Substitutions in an antibody Fv against a stress-response A/B barrel protein

The target was a bacterial stress-response A/B barrel domain-containing protein, with the sequence: MIRHILLIAFKAGTQADDIAAVRAAFLDIPARVNGVVAVEWGQNDSPWGRAEGFTHSVLMTFADEAARQRYLPHPDHEALKAIFRPVLDRIIVLDYTLQAKDAVSL

The starting antibody Fv, numbered sequentially along each chain, was: VH: EVTLKESGPALVKPTQTLTLTCTFSGFSSTDSLFIVGWIRQPPGKALEWLANIFGGNMKAYNPSLKNRLTISKDTSKNQVVLTMTNMDPVDTATYYCARLGAPDKGVWGQGTMVTVSS VL: DIQMTQSPSSLSASVGDRVTITCLASEDIDDDLAWYQQKPGKAPKLLIYAADYLQSGVPSRFSGSGSGTDYTLTISSLQPEDFATYYCQQYYDYPYTFGGGTKVEIK

This is the structural model for those sequences.
């Protein structure tokens, strides 16, 4: 399992309908790209005051490295980027491979 | 099978408004990953991107032409429409519509030649 | 706007030759680069996307390479049907921009 985490700041004046279109594109990825097993979309509601202007997050999960490698050049990933870029101001991307020792489920 | 076809006038007078229609099949404009763009090519010159329209109502325009361009879609007719105001002889070009950013990435229409002349 | 400088503007080659075409972006485009082939009177045809990924149905003699600002299209053994004009295009940021083209002619 590989986690692919995005922190997103949209350009000033971005319309709610445009944000909704980006959300819909992200949420459709698991149905289109083999090995993308989950996508989550969240609007930042953190009370900690440390968001640095980032307003949204996407958490994508790949089944394995082969799935991530298929995603990188995938035509539907290219389409997603083309939809996202007109409204994107800043992004932070963090990936990690989940290991059993690094997780606790209750 | 994915197809796109441009239609519109072959001749436009300076200052007139150009309206081009892209009729497509084999994919849906209600798709969240829908992208259709317009690209033009003056005779003997390089390609120039004009605009994209996406799923929903999201759009992107070439900023050098932003005040002259309007892109829209008609989902019931499988059409994308480009309008370009205040045409000038320098706008003489072949105009293409293309499907971008999908499994059939790089599928273009045949193009339509538009001449702007008195 | 990201400027794409393509070189050479033209070249002459024989069937069987190895051909290289270069494209220089004015800033890092993160491998968001496509290569197109265009024959006279026809729409452009996508050959390569994401700098080095071959589009479905494109012969394996075509390859792309490079990163950052410097990108190359290579035809390993030129065929008669490969005489055309080639364009690079960045899709990293709007507006999308194209190189000036490289005309590959028979020697």
């Amino acid at each position: 399992m590989i986690r692919h985490i995005l922190l997103i700041a949209f350009k000033a004046g971005t319309q709610a309908d445009d944000i909704a279109a980006v959300r819909a594109a992200f949420l459709d990825i698991p149905a289109r790209v083999n090995g993308v097993v989950a996508v989550e979309w969240g609007q930042n509601d953190s009370p900690w005051g440390r968001a640095e202007g980032f307003t949204h997050s996407v958490l994508m999960t790949f089944a394995d490295e082969a799935a991530r490698q298929r995603y990188l050049p995938h035509p539907d990933h290219e389409a997603l980027k083309a939809i996202f870029r007109p409204v994107l101001d800043r992004i932070i991307v963090l990936d990690y491979t989940l290991q059993a020792k690094d997780a606790v489920s209750l | 099978e994915v197809t796109l076809k441009e239609s519109g006038p072959a001749l436009v007078k300076p200052t007139q408004t150009l309206t081009l229609t892209c009729t497509f099949s084999g994919f849906s404009s209600t798709d969240s990953l829908f992208i259709v763009g317009w690209i033009r090519q003056p005779p003997g010159k390089a390609l120039e991107w004009l605009a994209n329209i996406f799923g929903g109502n999201m759009k992107a325009y070439n900023p050098s032409l932003k005040n002259r361009l309007t892109i829209s879609k008609d989902t019931s007719k499988n059409q994308v429409v480009l309008t370009m105001t205040n045409m000038d002889p320098v706008d003489t070009a072949t105009y293409y519509c293309a499907r971008l950013g999908a499994p059939d990435k790089g599928v273009w229409g045949q193009g339509t030649m538009v001449t702007v002349s008195s | 706007d990201i400027q794409m400088t393509q070189s050479p503007s033209s070249l002459s080659a024989s069937v069987g030759d190895r051909v290289t075409i270069t494209c220089l972006a004015s800033e890092d485009i993160d491998d968001d680069l496509a290569w197109y082939q265009q024959k006279p009177g026809k729409a452009p045809k996508l050959l390569i996307y994401a700098a080095d990924y071959l589009q479905s149905g494109v012969p394996s003699r075509f390859s792309g390479s490079g990163s950052g600002t410097d990108y190359t299209l290579t035809i390993s053994s030129l065929q008669p049907e490969d005489f055309a004009t080639y364009y690079c295009q960045q899709y990293y940021d709007y507006p999308y921009t194209f190189g000036g083209g490289t005309k590959v002619e028979i020697k």

All structures and all effects on binding described here were predicted by computer, and none was measured.

The first mutant changed heavy-chain A to S at position 102 and P to F at position 103, and was predicted to stabilize the complex. A102 had only grazed the target's P75 and A79, whereas serine packed against P75 and hydrogen-bonded to target D76. At position 103, packing shifted from target P75 to E78. The new polar bond and broader aromatic surface may together have outweighed the loss of a backbone hydrogen bond between heavy-chain G101 and target A79. This mutant became the working design.

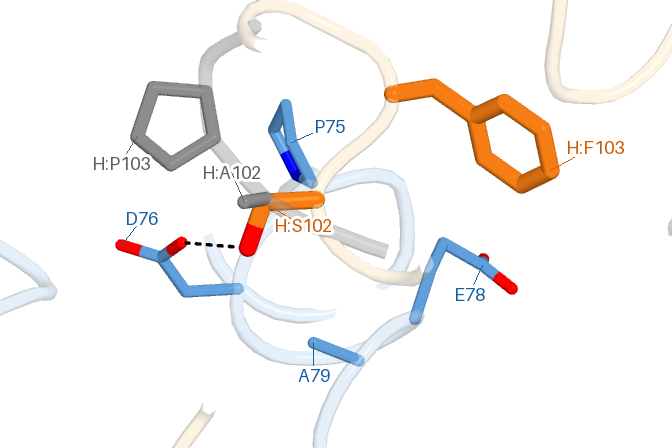
Heavy-chain A to S at position 102 and P to F at position 103, with old side chains in gray, new ones in orange, and target P75, D76, E78 and A79 in blue. These views use one predicted model apiece and draw its polar contacts as dashes; the text counts only contacts that most of the models share.

Heavy-chain D to Q at position 31, with M to N at position 58, was predicted to destabilize the complex relative to the working design. Neutral glutamine relieved a like-charge approach to target D28 but gave up the salt bridge to target R32. N58 gained a backbone hydrogen bond to target D18 while losing methionine's hydrophobic contacts with I83 and V87. The losses apparently mattered more, and neither substitution was kept.

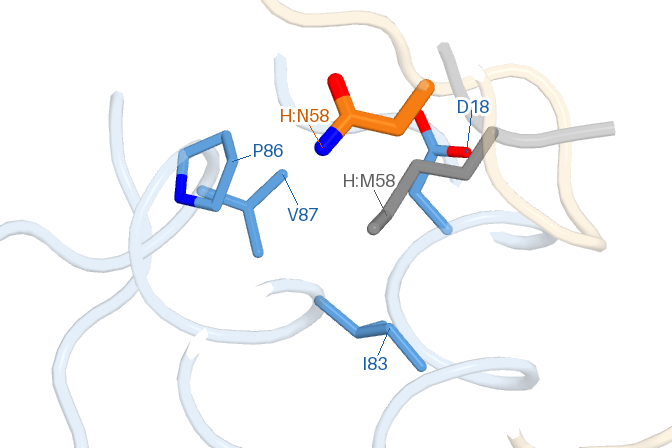
Heavy-chain M to N at position 58, beside target D18, I83, P86 and V87.

The next mutant carried heavy-chain F to A at position 54 and K to Q at position 105. It was predicted to destabilize the complex and was set aside. The phenylalanine ring had rested on target I83 and P86, while alanine scarcely reached I83. Glutamine could not replace the salt bridge from K105 to target D76. Either loss could have accounted for the result.

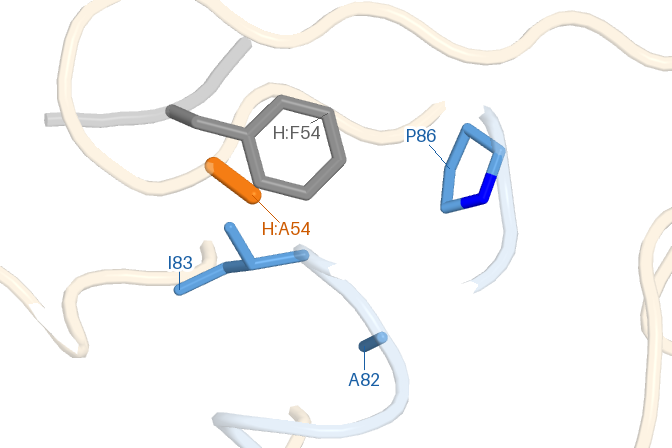
Heavy-chain F to A at position 54, with target A82, I83 and P86.

Changing heavy-chain S to V at position 102 and D to V at position 104 was predicted to destabilize the complex severely. V102 lay against target A79 but had no hydroxyl to offer target D76. V104 still touched target P75 and removed a negative charge near D76, yet the neighboring heavy-chain K105 lost its salt bridge. Depriving the D76 carboxylate of both partners was probably costly, and the working design stayed as it was.

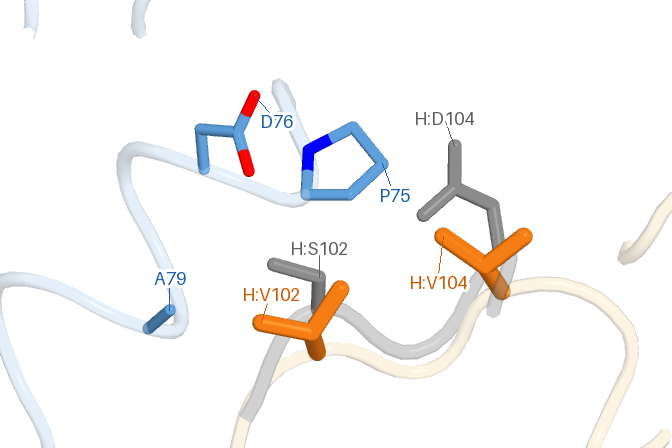
Heavy-chain S to V at position 102 and D to V at position 104, near target P75, D76 and A79.

Heavy-chain N to V at position 57 was then paired with D to E at position 104, a combination predicted to destabilize the complex. Valine turned a marginal contact with target D17 into packing, and glutamate stayed against target P75. However, heavy-chain S102 no longer packed on P75, and the bridge from heavy-chain K105 to target D76 disappeared again. Even a longer side chain of the same charge may have unsettled this loop. The pair was dropped.

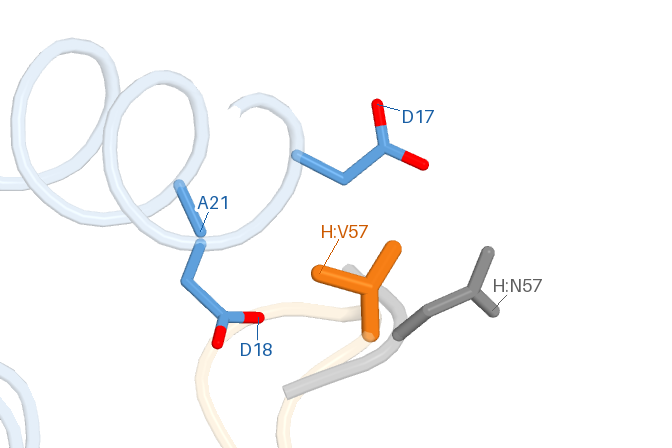
Heavy-chain N to V at position 57, with target D17, D18 and A21.

A triple mutant combined heavy-chain S to T at position 32 and G to P at position 55 with light-chain Y to W at position 96. It was predicted to stabilize the complex. Threonine preserved serine's hydrogen bond to target D28 and added one to R32. Proline met target I83, where glycine had made no lasting contact, and the larger tryptophan ring settled on target A82, which tyrosine had only brushed. Each plausibly improved the fit, though their shares could not be separated, and all were carried forward.

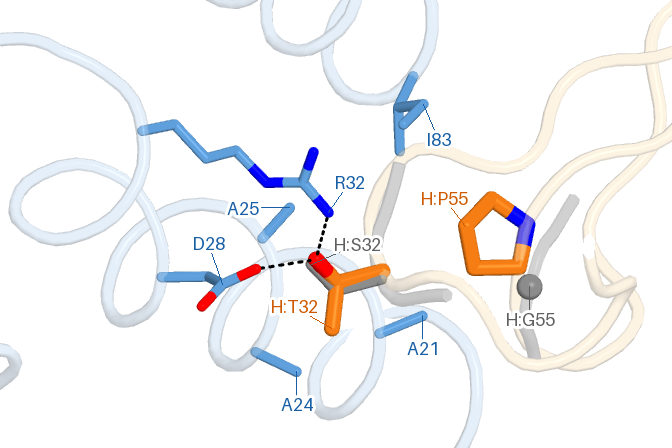
Heavy-chain S to T at position 32 and G to P at position 55, among target residues including A24, D28, R32 and I83.

Together, heavy-chain L to F at position 33 and light-chain Y to K at position 53 were predicted to destabilize the complex. Lysine retained tyrosine's contact with target P73. Phenylalanine kept all of leucine's partners and also reached target A25, D28 and I29, but the adjacent heavy-chain T32 lost its packing on D28 and its hydrogen bond to target R32. The ring may have won its extra contacts by displacing a useful neighbor. Both substitutions were discarded.

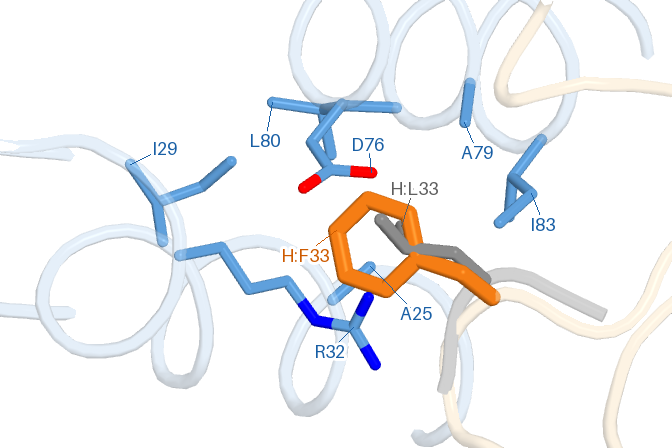
Heavy-chain L to F at position 33, with target A25, I29, R32, D76, A79, L80 and I83.

For heavy-chain T to F at position 32 with light-chain D to G at position 93, the prediction was a destabilized complex. Phenylalanine still packed against target A24 and D28 but could not make threonine's hydrogen bonds to D28 and R32. Glycine removed only a faint contact with target R85, so the missing hydroxyl seemed the likelier cause. The working design was unchanged.

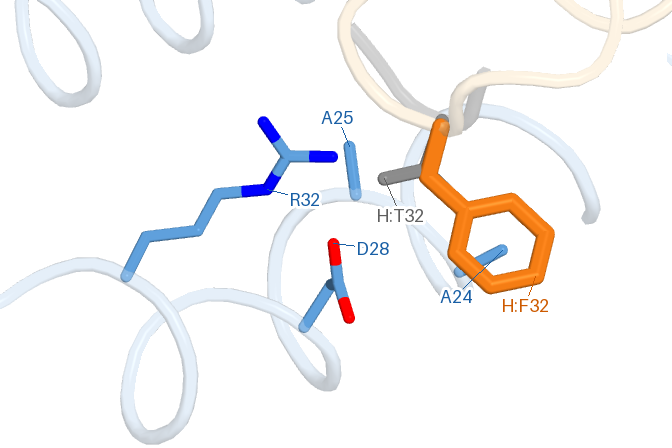
Heavy-chain T to F at position 32, beside target A24, A25, D28 and R32.

The mutant with heavy-chain F to L at position 54 and A to V at position 60 was predicted to stabilize the complex and became the working design. Leucine held on to target I83 while giving up the ring's contacts with A82 and P86. Valine, like alanine before it, lay against target P86, perhaps covering it more fully. Other packing was lost nearby, so the contacts did not readily explain the gain.

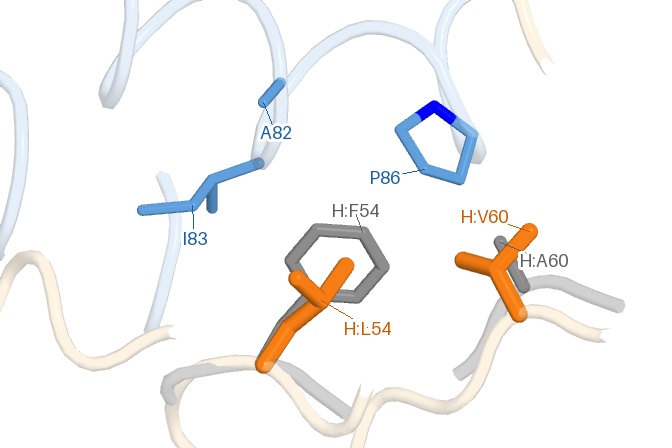
Heavy-chain F to L at position 54 and A to V at position 60, with target A82, I83 and P86.

Light-chain D to S at position 52 and Y to K at position 92 left the predicted stability essentially unchanged and were not adopted. Neither residue at position 52 engaged the target. Lysine reproduced tyrosine's packing on target R85 and kept the hydrogen bond to it, which came from the antibody backbone and so did not require an aromatic side chain.

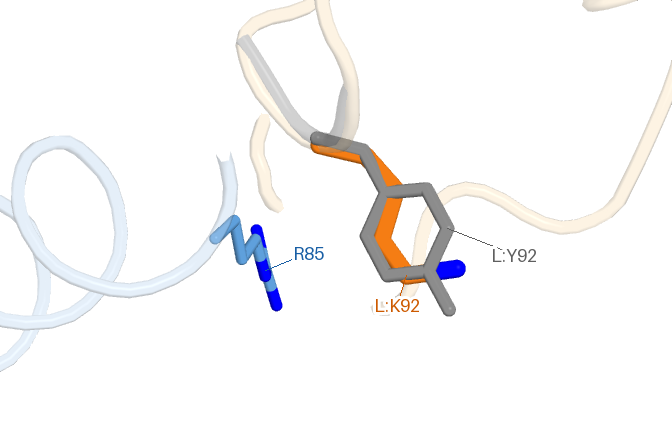
Light-chain Y to K at position 92, beside target R85.

Heavy-chain P to G at position 55, combined with D to A at position 104, was predicted to destabilize the complex. Glycine left little contact with target I83, and heavy-chain L33 also slipped off that residue. Alanine removed the like charge near target D76 but surrendered the packing on P75. Any electrostatic relief seemed too small to repay these losses, and the mutant was set aside.

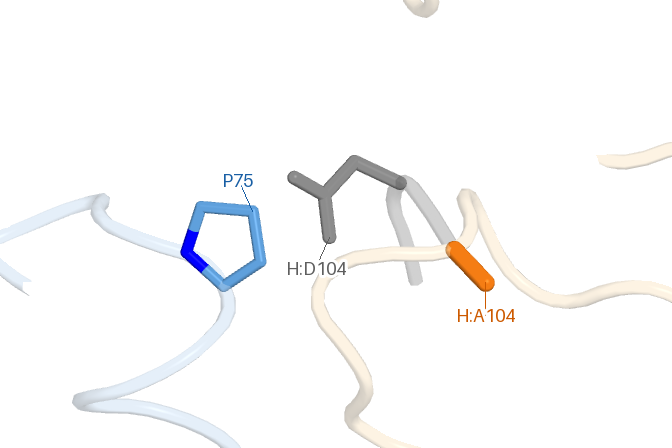
Heavy-chain D to A at position 104, with target P75.

When heavy-chain T to D at position 30 accompanied light-chain Y to K at position 92, the complex was predicted to be about as stable as before. Position 30 made no persistent contact in either form. K92 kept its backbone hydrogen bond to target R85, this time without the packing. Neither substitution was retained.

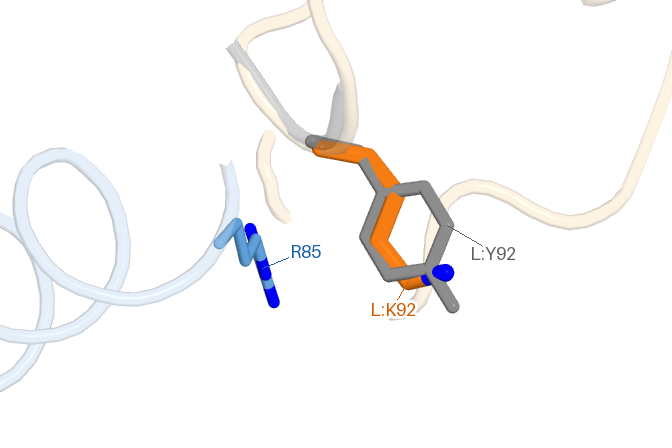
Target R85 and the light-chain substitution of Y to K at position 92.

Pairing heavy-chain G to E at position 106 with light-chain Y to K at position 92 was predicted to stabilize the complex, and both entered the working design. Position 106 had no lasting target contact before or after, K92 kept only the backbone bond to target R85, and heavy-chain L33 lost touch with target L80. The contacts therefore offered no explanation. The earlier neutral mutants containing K92 hinted at an indirect role for E106, but it was never tested alone.

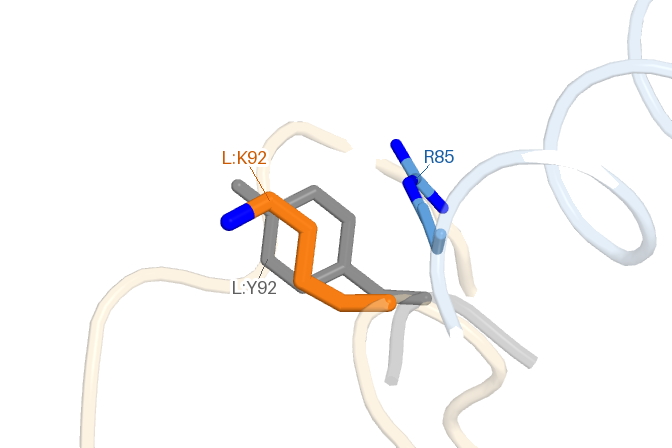
Light-chain Y to K at position 92, shown with target R85.

Heavy-chain D to Y at position 31 and L to W at position 33 were predicted to destabilize the complex greatly. Tyrosine reduced the salt bridge with target R32 to a hydrogen bond. Tryptophan reached target I29 and L80 and hydrogen-bonded to D28, but left D76 and I83, while heavy-chain K105 lost its bridge to D76. The added bulk apparently could not compensate for the broken charge pairs, and the mutant was rejected.

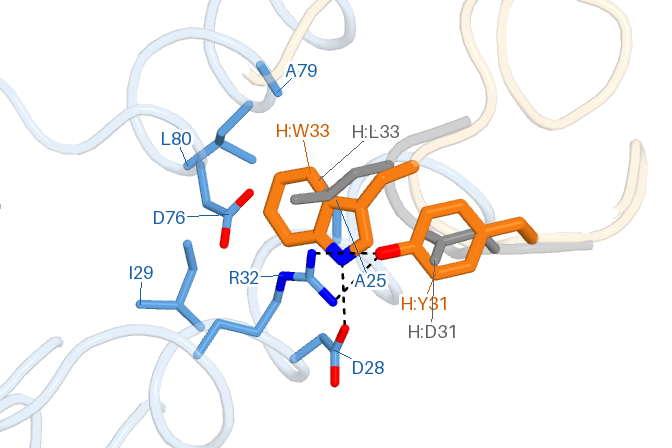
Heavy-chain D to Y at position 31 and L to W at position 33, among target residues including D28, I29, R32 and D76.

Another mutant changed heavy-chain L to D at position 33 and F to W at position 103. A large destabilization was predicted, and it was not kept. W103 packed on target E78 as phenylalanine had. Aspartate, however, abandoned leucine's contacts with target A25, A79 and I83 and brought a negative charge close to D76. It formed a salt bridge to target R32, but heavy-chain D31 lost its own, so hydrophobic packing was probably sacrificed for little return.

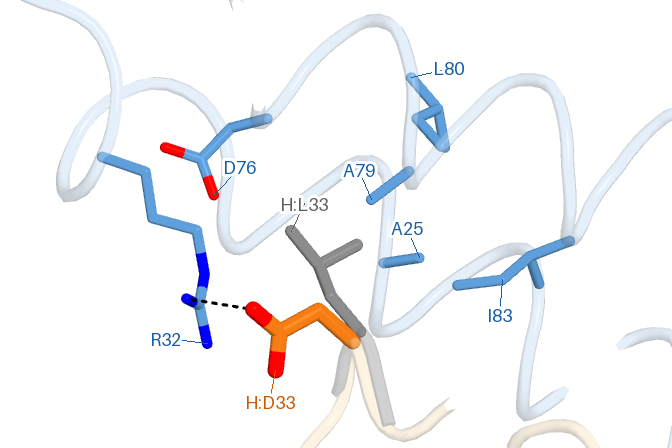
Heavy-chain L to D at position 33, with target A25, R32, D76, A79, L80 and I83.

The best design overall thus carried heavy-chain T32, L54, P55, V60, S102, F103 and E106, with light-chain K92 and W96. It was predicted to form a far more stable complex than the starting Fv, and its interface was modelled with confidence.

Its sequence was: VH: EVTLKESGPALVKPTQTLTLTCTFSGFSSTDTLFIVGWIRQPPGKALEWLANILPGNMKVYNPSLKNRLTISKDTSKNQVVLTMTNMDPVDTATYYCARLGSFDKEVWGQGTMVTVSS VL: DIQMTQSPSSLSASVGDRVTITCLASEDIDDDLAWYQQKPGKAPKLLIYAADYLQSGVPSRFSGSGSGTDYTLTISSLQPEDFATYYCQQYKDYPWTFGGGTKVEIK

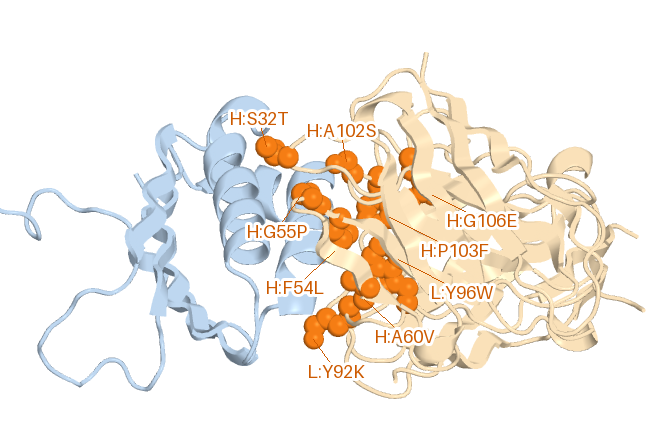
The whole final complex, with the target in pale blue, the antibody in pale orange and side chains that differ from the start as orange spheres.

Against this largely helical site, the predictions favored moderately sized hydrophobic residues flanked by polar partners for the target's charges. In the heavy chain, that meant L33, I35 and P55 around target I83, V60 on target P86 and F103 along target E78. It also meant an acid at position 31 for target R32, small hydroxyl residues at positions 32 and 102 for target D28 and D76, and lysine at position 105 for D76. In the light chain, D32 paired with target K81 and R85, W96 and Y94 covered target A82 and P86, and positions 91 and 92 held R85 through their backbones, with 92 accepting tyrosine or lysine.

Because substitutions always came in groups, the preferences at single positions remained inferences. Within that limit, the predictions disfavored an aromatic or acidic residue at heavy-chain position 33, removal of either hydroxyl, and very small side chains at heavy-chain positions 54 and 55. They also favored keeping heavy-chain D104 despite its proximity to a like charge, and preserving the existing hydrogen bonds and salt bridges to target R32 and D76 over adding bulk for more contact.